Sequence replacements in a minibinder against a Caulobacter Aha1-like protein

The target is the Activator of Hsp90 ATPase homologue 1/2-like C-terminal domain-containing protein from Caulobacter.

Target sequence: MAEPIVSEITVEALPAEVFARFVGDMGRWWPMAYSRGGARFATVHVEPVAGGSWFEVDRDGVESPWGDVRAYDPGHRLVVGFNIAPDRGVEPLERQSEVEFRFEPAGEGTRVIVEHRSLDRHGRGEEAIRQGMASDHGWPLILASFARELRFPRTPALSAS

Starting binder sequence: MPPLDPSEKYREVQRLALLFAKEHKDKLAGNVTLDDVKEEFIAYAKEKAGDRISEEDLREIFEDIKEYDSLVFFPNQ

In silico complex, binder last:
Amino acid sequence: MAEPIVSEITVEALPAEVFARFVGDMGRWWPMAYSRGGARFATVHVEPVAGGSWFEVDRDGVESPWGDVRAYDPGHRLVVGFNIAPDRGVEPLERQSEVEFRFEPAGEGTRVIVEHRSLDRHGRGEEAIRQGMASDHGWPLILASFARELRFPRTPALSAS
Amino acid sequence: MPPLDPSEKYREVQRLALLFAKEHKDKLAGNVTLDDVKEEFIAYAKEKAGDRISEEDLREIFEDIKEYDSLVFFPNQ
Repeated sequence: MAEPIVSEITVEALPAEVFARFVGDMGRWWPMAYSRGGARFATVHVEPVAGGSWFEVDRDGVESPWGDVRAYDPGHRLVVGFNIAPDRGVEPLERQSEVEFRFEPAGEGTRVIVEHRSLDRHGRGEEAIRQGMASDHGWPLILASFARELRFPRTPALSAS
Repeated sequence: MPPLDPSEKYREVQRLALLFAKEHKDKLAGNVTLDDVKEEFIAYAKEKAGDRISEEDLREIFEDIKEYDSLVFFPNQ
């Protein structure tokens, strides 16, 4: 009944780099329409440890939680609790779904796989979240936004900043 | 203002699209296409971005957003 939503892309970089860019540059590629801040969205942070936080920061420095970090395995996977809905408050763990991002070798590149599971924990919110995130404008768009970030030309000094 | 790299230009245009949509709700609530509002958006974005993003880049990014991320103009807000 609570079938996971699965989406994937393949990108032309090795898993360690792809993971580092996915997590470290998330504020540069995560669609700001899928944030609590919208046009005020400035960035998002993933604390690099199980038990850490996954949260956005707006242009005034206000933090809004998205979920907890449940596994952090550089180059391989990130598992987080999920509660990003723009008009929702923070929910307890038993009401959050779970998202696993996996980074697997695929020839000279990386297969980035999203598995969004346990959506039934949202209760009455499950259907709306499932319909949104499973649609072409949900996880597929979010992953495509990451792929687009990787295709931008980089100016080494500016990119390092 | 520090110069914007290509990724930052893209993000800024996405942000301007969200602001434009909010400021022009009544116009966008009708049965309009993104092509119908293109020139008005470009003028809006030129004013907001100044010299940070060229008109050529604004137009290129707008076409990409139209194809892949049009939800920034029609958010569920």

None of these binders has been made or assayed; all structures and binding effects are computed predictions.

The first variant, E8P/D64N, gives a large predicted loss against the starting design, which serves as the baseline until something improves on it. Binder E8, in helix 1, forms a salt bridge with target R28, while D64, in helix 3, only grazes target R148. The variant cannot be placed reliably on the target, so there are no new contacts to compare. Proline lacks a backbone amide hydrogen and may disturb helix 1, but its effect cannot be separated from removing the charge at position 64.

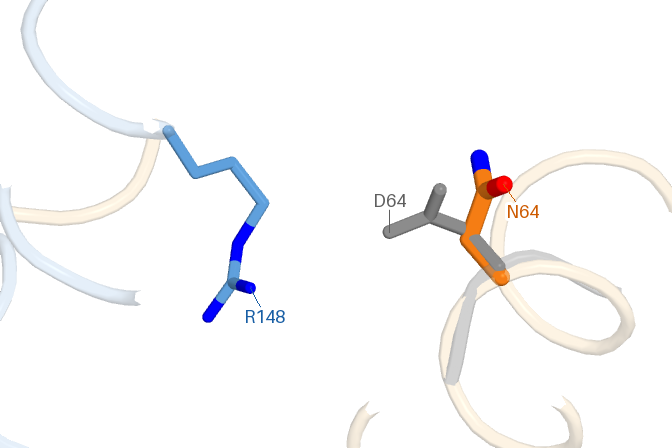
D64N laid onto the baseline pose near target R148, with the old side chain gray, the new one orange and target residues blue. Only one of the repeated predictions is pictured each time, with dashes for its possible hydrogen bonds; only those that persist from model to model count as bonds in the text.

D5G/S7T also has a strongly negative predicted effect. Glycine gives up the salt bridge from the binder's loop residue D5 to target R28. Threonine keeps the hydrogen bonds that S7 makes to target R28 and E149, but leans against R28 instead of F152. Elsewhere, binder E8 loses its salt bridge and Y10 leaves target F152, while binder D64 and Y68 pick up target R148. The start of helix 1 may be seated less well, through either replacement.

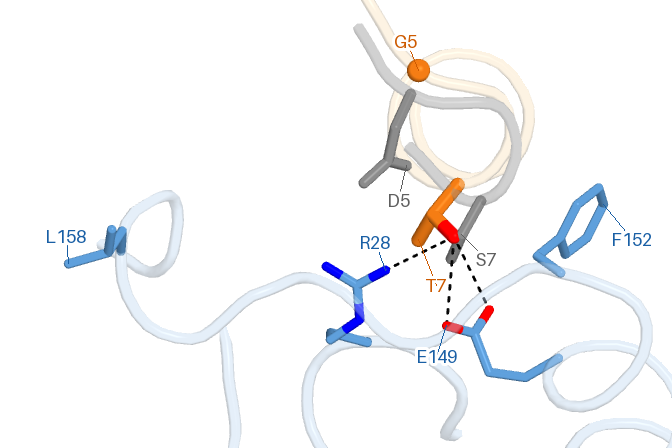
D5G and S7T beside target R28, E149 and F152.

With R15G/L71S, the predicted loss is large. In the baseline, binder R15 lies against target M32, A39 and R59, and binder L71 rests on target H137. No dependable binding mode emerges for the variant. Glycine removes a positive charge from beside target R59, but it also removes a packing side chain and tends to weaken helices, and serine offers little of leucine's nonpolar surface. These costs probably outweigh any relief from repulsion.

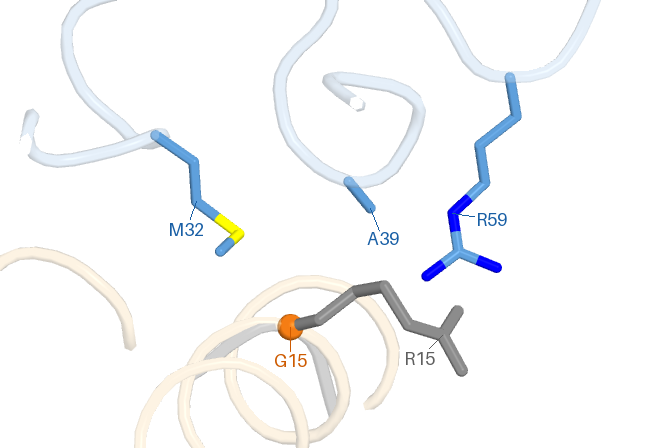
R15G superimposed on the baseline pose, with target M32, A39 and R59.

S7I/Y10Q brings a large predicted loss. Isoleucine packs against target R28 and F152, but has no hydroxyl to maintain serine's hydrogen bonds to R28 and E149. Glutamine trades the tyrosine ring's packing against target R148 and F152 for a faint contact with R148. The binder's E8 salt bridge goes too, and new packing of binder L18 on target A33 and binder Y68 on target R148 does not appear to compensate.

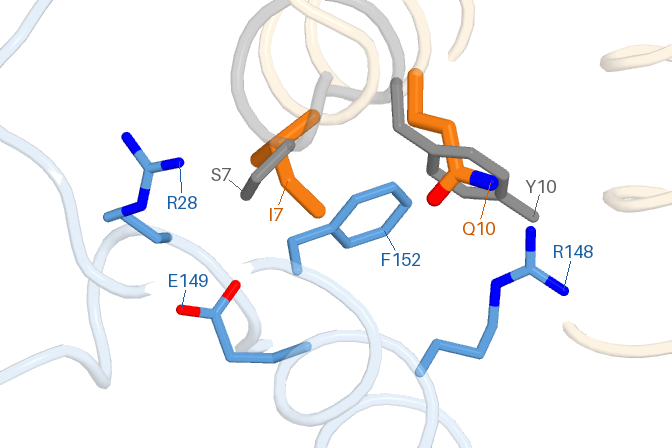
S7I and Y10Q with target R28, R148, E149 and F152.

For Y10D/Q14L, the predicted effect is strongly negative. Binder Y10 covers target R148 and F152 beforehand, and Q14 brushes target M32 and R148; afterward, the binder's placement is too uncertain to read. An aspartate near an arginine might look attractive, but it is short and a poor helix former, and leucine has no side-chain hydrogen bonding. Either could contribute.

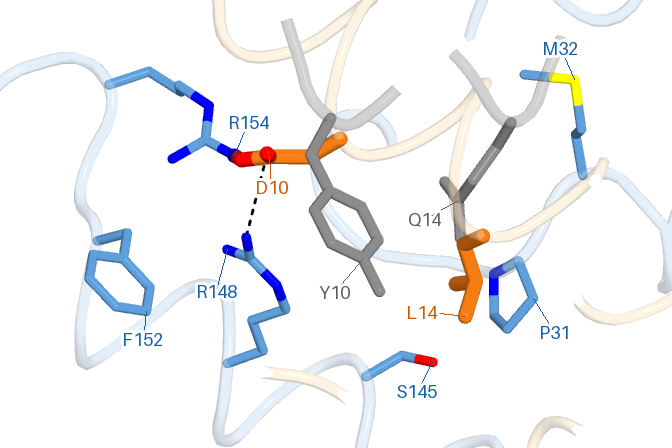
Y10D and Q14L near target M32, R148 and F152.

Y10Q/E67P yields a predicted gain and becomes the baseline. Here Q10 keeps the packing against target R148 and F152, and P67 settles against target H137 and L141, where glutamate has no lasting contact. The binder shifts: its Q14 hydrogen bonds to the backbone of target M32, its L18 reaches target A33, and its D64 packs against target R148. It gives up the contacts from E8, R15 and L71 to target R28, R59 and H137, respectively. Proline's nonpolar ring may suit this patch or reshape helix 3, although neither replacement is tested alone.

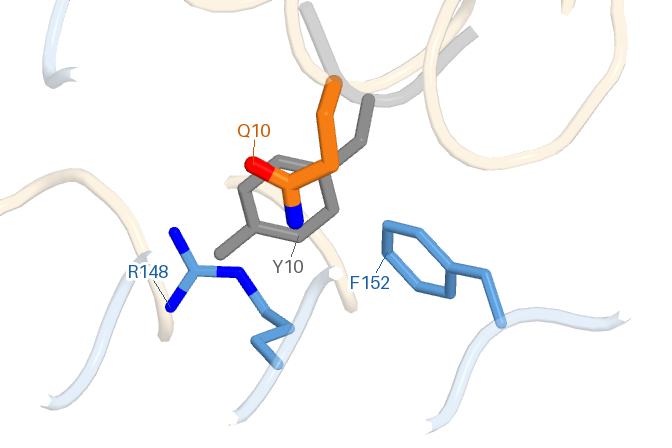
Y10Q next to target R148 and F152.

D5T/D69F adds another predicted gain, and both replacements carry forward. Threonine drops the salt bridge to target R28 and only skims target T155. Binder D69 has a marginal contact with target Y34, and F69 has no consistent partner on the target. Binder D64 gains a backbone hydrogen bond with target R148, while binder S7 loses its hydrogen bond to target R28 and Q10 loosens from target R148. These contacts do not explain the gain, but they suggest that the D5 salt bridge is dispensable.

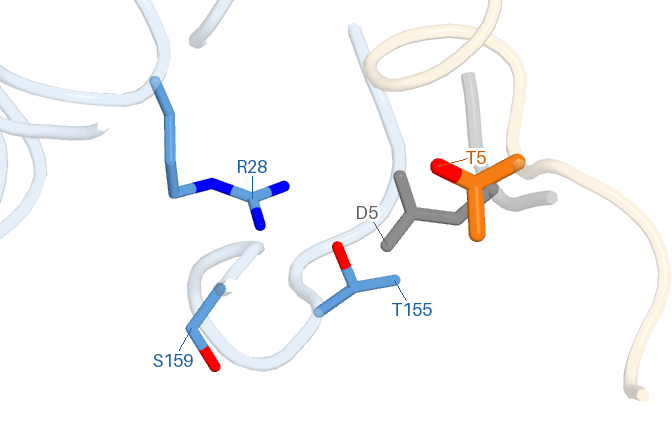
D5T with target R28, T155 and S159.

Y68I/L71Y leaves predicted binding about unchanged, so the baseline stays. Binder Y68 packs against target P31 and A33 and hydrogen bonds to the A33 backbone, whereas isoleucine contacts target L141. Binder L71 sits against target Y34 and H137 in this baseline, and tyrosine keeps those contacts while extending to A33. The larger residue at 71 may make up for what is surrendered at 68.

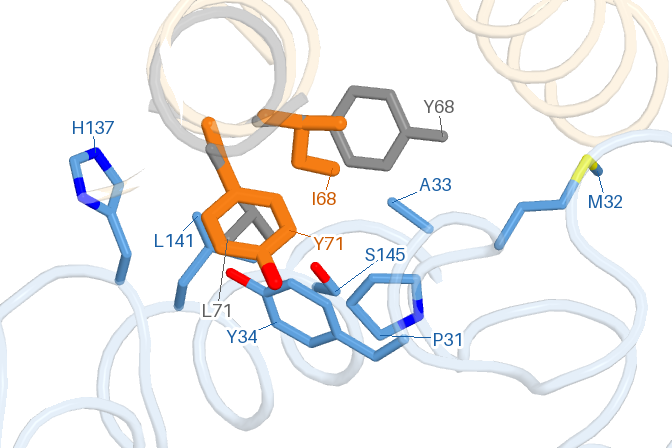
Y68I and L71Y among target P31, A33, Y34, H137 and L141.

L18D/D64E produces a large predicted loss. Binder L18 nestles against target M32, A33, G38 and A39, but aspartate keeps only a tenuous contact with G38 and A39. E64 exchanges the backbone hydrogen bond for packing on target R148 and salt bridges to R148 and R151, and binder Q10 gains a hydrogen bond to target R148. Since that side looks favorable, the likelier culprit is the charge placed at a largely nonpolar loop surface.

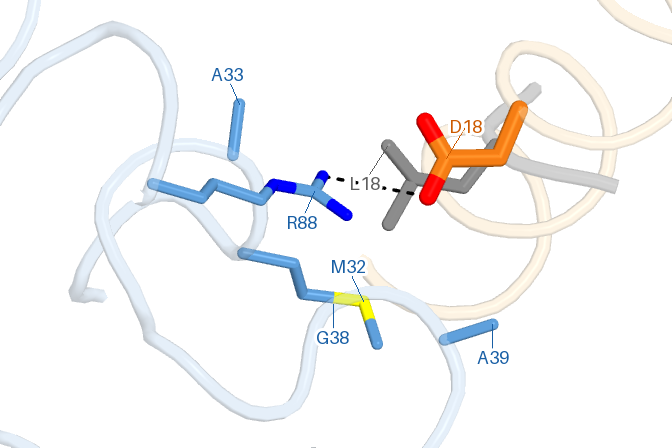
L18D facing target M32, A33, G38 and A39.

The predicted effect of R11K/Q14A is strongly negative. Binder R11 hydrogen bonds to the backbone of target G27 and W30 and packs against R28 and M32. Binder Q14 both touches target M32 and hydrogen bonds to its backbone. The variant has no trustworthy pose. Lysine preserves the charge but not arginine's broad hydrogen-bonding group, and alanine removes the amide, so a weaker hold on the target backbone is a reasonable inference.

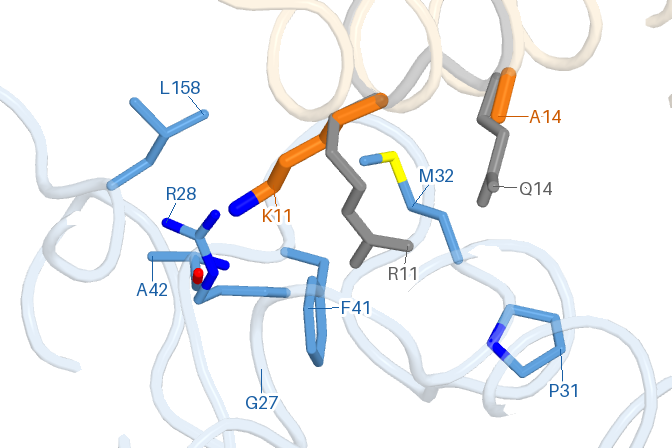
R11K and Q14A overlaid on the baseline pose near target G27, R28 and M32.

Q10K/Y68R likewise gives a large predicted loss. Binder Q10 is only lightly engaged with target R148 and F152, while Y68 supplies packing and a hydrogen bond at the target loop around P31 and A33. The new contacts are unknown because the variant's position is uncertain. Losing the ring may hurt, as may adding positive charge near target R148.

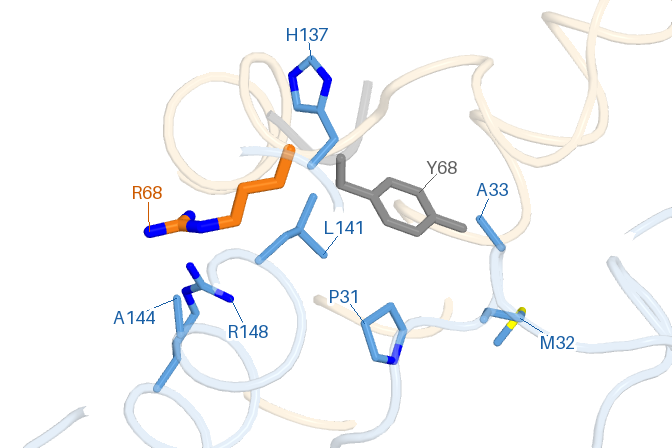
Y68R placed on the baseline pose, with target P31, A33, L141 and R148.

For R11V/L18T, the prediction is a large loss. Valine cannot reproduce arginine's hydrogen bonds to the target backbone and scarcely reaches target R28 and M32. Threonine reduces leucine's packing to a trace of contact with target A39. The binder moves, its R15 and L19 leave target A39, and its S7 swaps target F152 for R28. Binder Q10 and E60 form new polar contacts with target R148, but the short, branched replacements seem unable to hold helix 1 against the target loop.

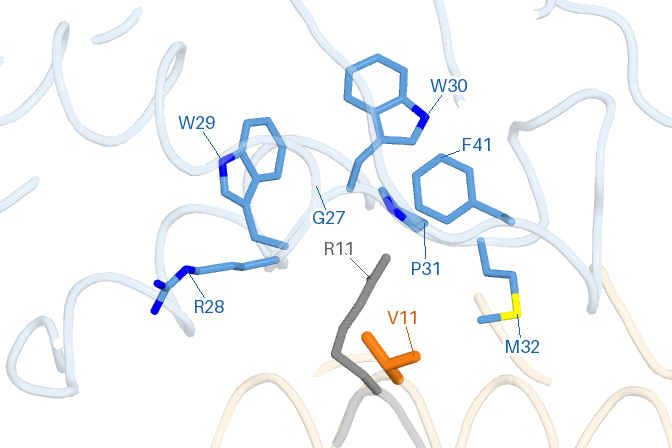
R11V beside target G27, R28, W30 and M32.

Q10Y/R11Y has a positive predicted effect and becomes the new baseline. Restoring Y10 turns a light contact into packing against target R148 and F152. Y11 keeps arginine's hydrogen bonds to the backbone of target G27 and W30, adds W29, and spreads its packing across target G27, R28, W29, W30, M32 and F41. A ring tipped with a hydroxyl plausibly suits this mixture of exposed backbone and nonpolar surface, though the gain belongs to the pair. Binder D64 also exchanges its hydrogen bond with target R148 for a salt bridge to R151, while binder S70 meets target H137 and S7 leaves target F152.

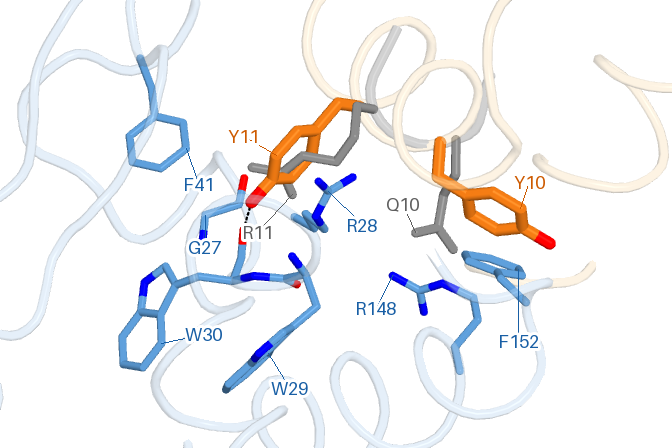
Q10Y and R11Y with target G27, W29, W30, F41, R148 and F152.

Y11K/R15V results in a predicted loss. Lysine hydrogen bonds to the backbone of target G27 and A42, but of tyrosine's broad packing it retains only M32. Valine at 15 removes the like charge near target R59 and keeps M32, yet no longer reaches A39. Reduced coverage of this surface probably matters more than the added contacts of binder S7 with target F152 and binder L71 with target A33.

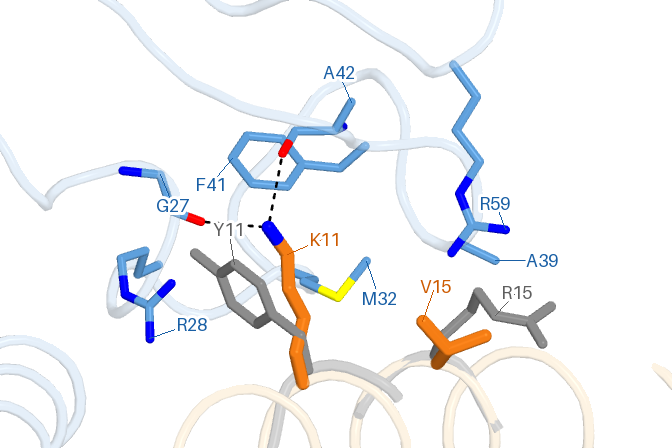
Y11K and R15V near target G27, M32, A39, A42 and R59.

Y11R/I65L is predicted to be roughly neutral and is not kept. Arginine has a smaller footprint than tyrosine, but hydrogen bonds to the backbone of target G27 and W30 and packs against R28 and M32. Leucine loosens the contact that I65 makes with target R148, while binder D64 gains a salt bridge there and S7 regains target F152. Arginine thus looks like a workable alternative at 11, which cautions against crediting the preceding gain to Y11 alone.

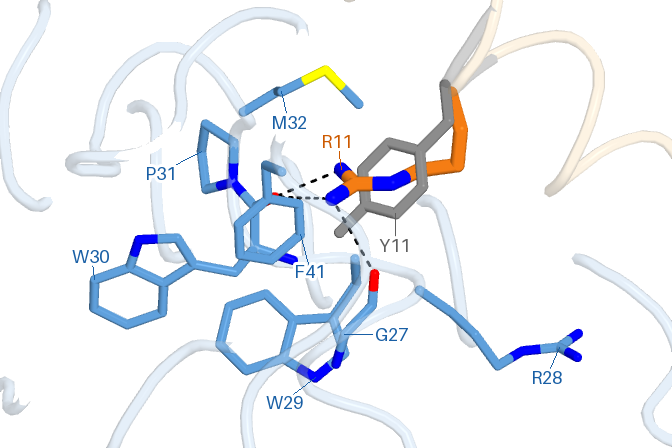
Y11R against target G27, R28, W30, M32 and F41.

E12Y/L18F leads to a large predicted loss. Binder E12 is only just in contact with target R59, and tyrosine finds no stable partner. Phenylalanine touches the same target residues as L18, namely M32, A33, G38 and A39. However, binder L19 comes away from target A39, and binder Y68 loses its hydrogen bond to the target A33 backbone. The bulkier ring may prop its neighbors away, although losing the negative charge near target R59 could also contribute.

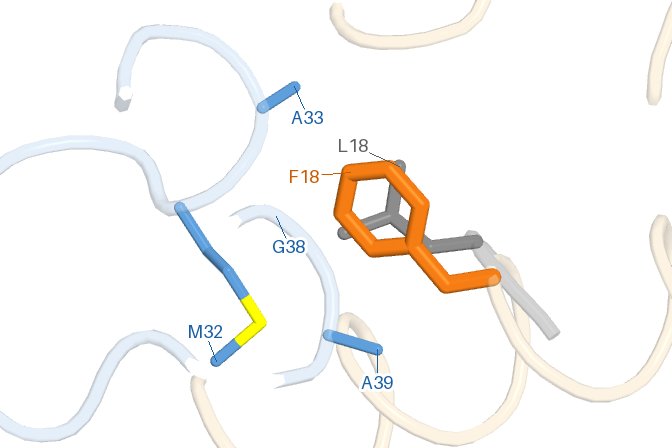
L18F at target M32, A33, G38 and A39.

With D64N/L71Q, the predicted effect is strongly negative. Neutral asparagine loses the salt bridge to target R151 and merely brushes R148. Glutamine stays on target H137 but lacks leucine's contact with Y34. Binder S70 also leaves target H137, while binder Y68 gains target L141. Helix 3 appears to lose both electrostatic and nonpolar support, in unknown proportions.

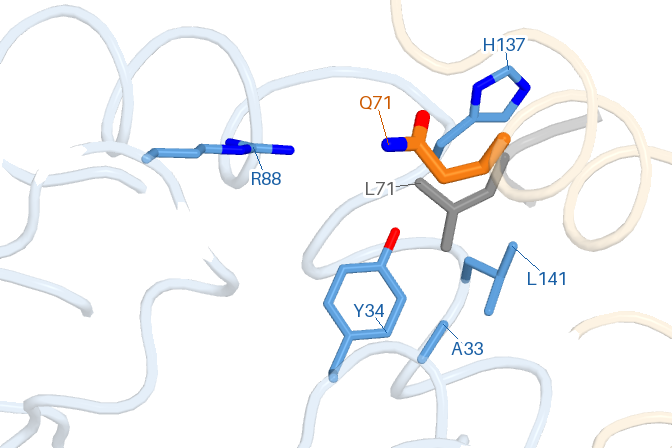
L71Q near target Y34, H137 and L141.

Y11Q/E12R comes out as a predicted loss. Of tyrosine's contacts, glutamine keeps only the hydrogen bond to the target G27 backbone. R12 has no persistent contact and reverses a charge that lies near target R59 in the baseline. The binder repositions, letting its R15 hydrogen bond to the backbone of target A39 and F41. Meanwhile, binder Y68 leaves target A33, and binder D64 trades its salt bridge with target R151 for packing on R148. Glutamine may offer too little surface to anchor this site.

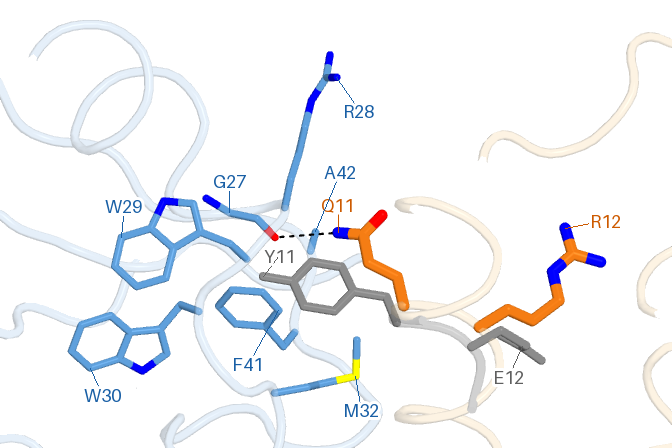
Y11Q and E12R with target G27, W30, M32 and F41.

The best design overall is the baseline established by Q10Y/R11Y. It differs from the start by D5T/R11Y/E67P/D69F, with position 10 back at tyrosine. Its predicted gain over the start is large, and its interface is modelled with confidence.

Final binder sequence: MPPLTPSEKYYEVQRLALLFAKEHKDKLAGNVTLDDVKEEFIAYAKEKAGDRISEEDLREIFEDIKPYFSLVFFPNQ

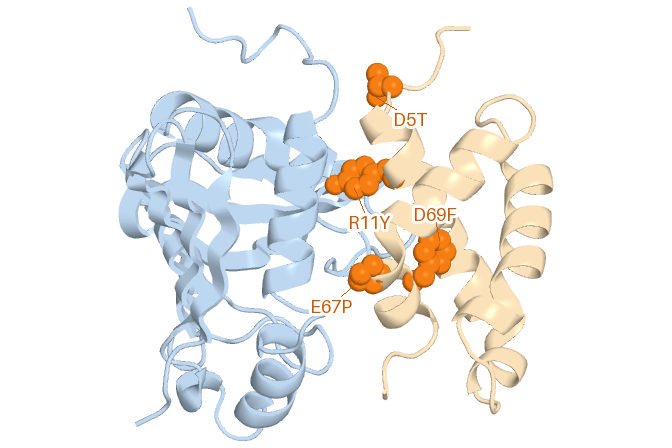
The whole final complex, with the target pale blue, the binder pale orange and side chains that differ from the start as orange spheres.

The predictions favor a binder whose helix 1 combines packing with hydrogen bonds to the target backbone from G27 to M32. Binder position 11 does best with tyrosine or arginine, both of which reach target G27 and W30; variants containing lysine, glutamine or valine there all lose, though each carries a second replacement. Binder Q14 adds a hydrogen bond to target M32, and R15, L18 and L19 cover the surface around target M32 and A39. Leucine is the favored residue at 18, over charged, smaller polar or aromatic alternatives. Near the start of the helix, binder S7 offers a hydroxyl to target E149, P6 meets target F152, and Y10 lies against target R148 and F152.

On helix 3, the favored arrangement has an acidic residue at 64 near target R148 and R151, with binder I65 against R148. It also has bulky, uncharged residues at 68 and 71 against target P31, A33, Y34 and H137. Binder T5, P67 and F69 arrive with predicted gains, but none is a main contact in the final model and their individual contributions are unresolved. The predictions argue against putting proline or glycine in the body of helix 1, placing polar residues such as serine or glutamine at 71, adding positive charge at 10 and 68 together, or giving up nonpolar packing in exchange for extra salt bridges.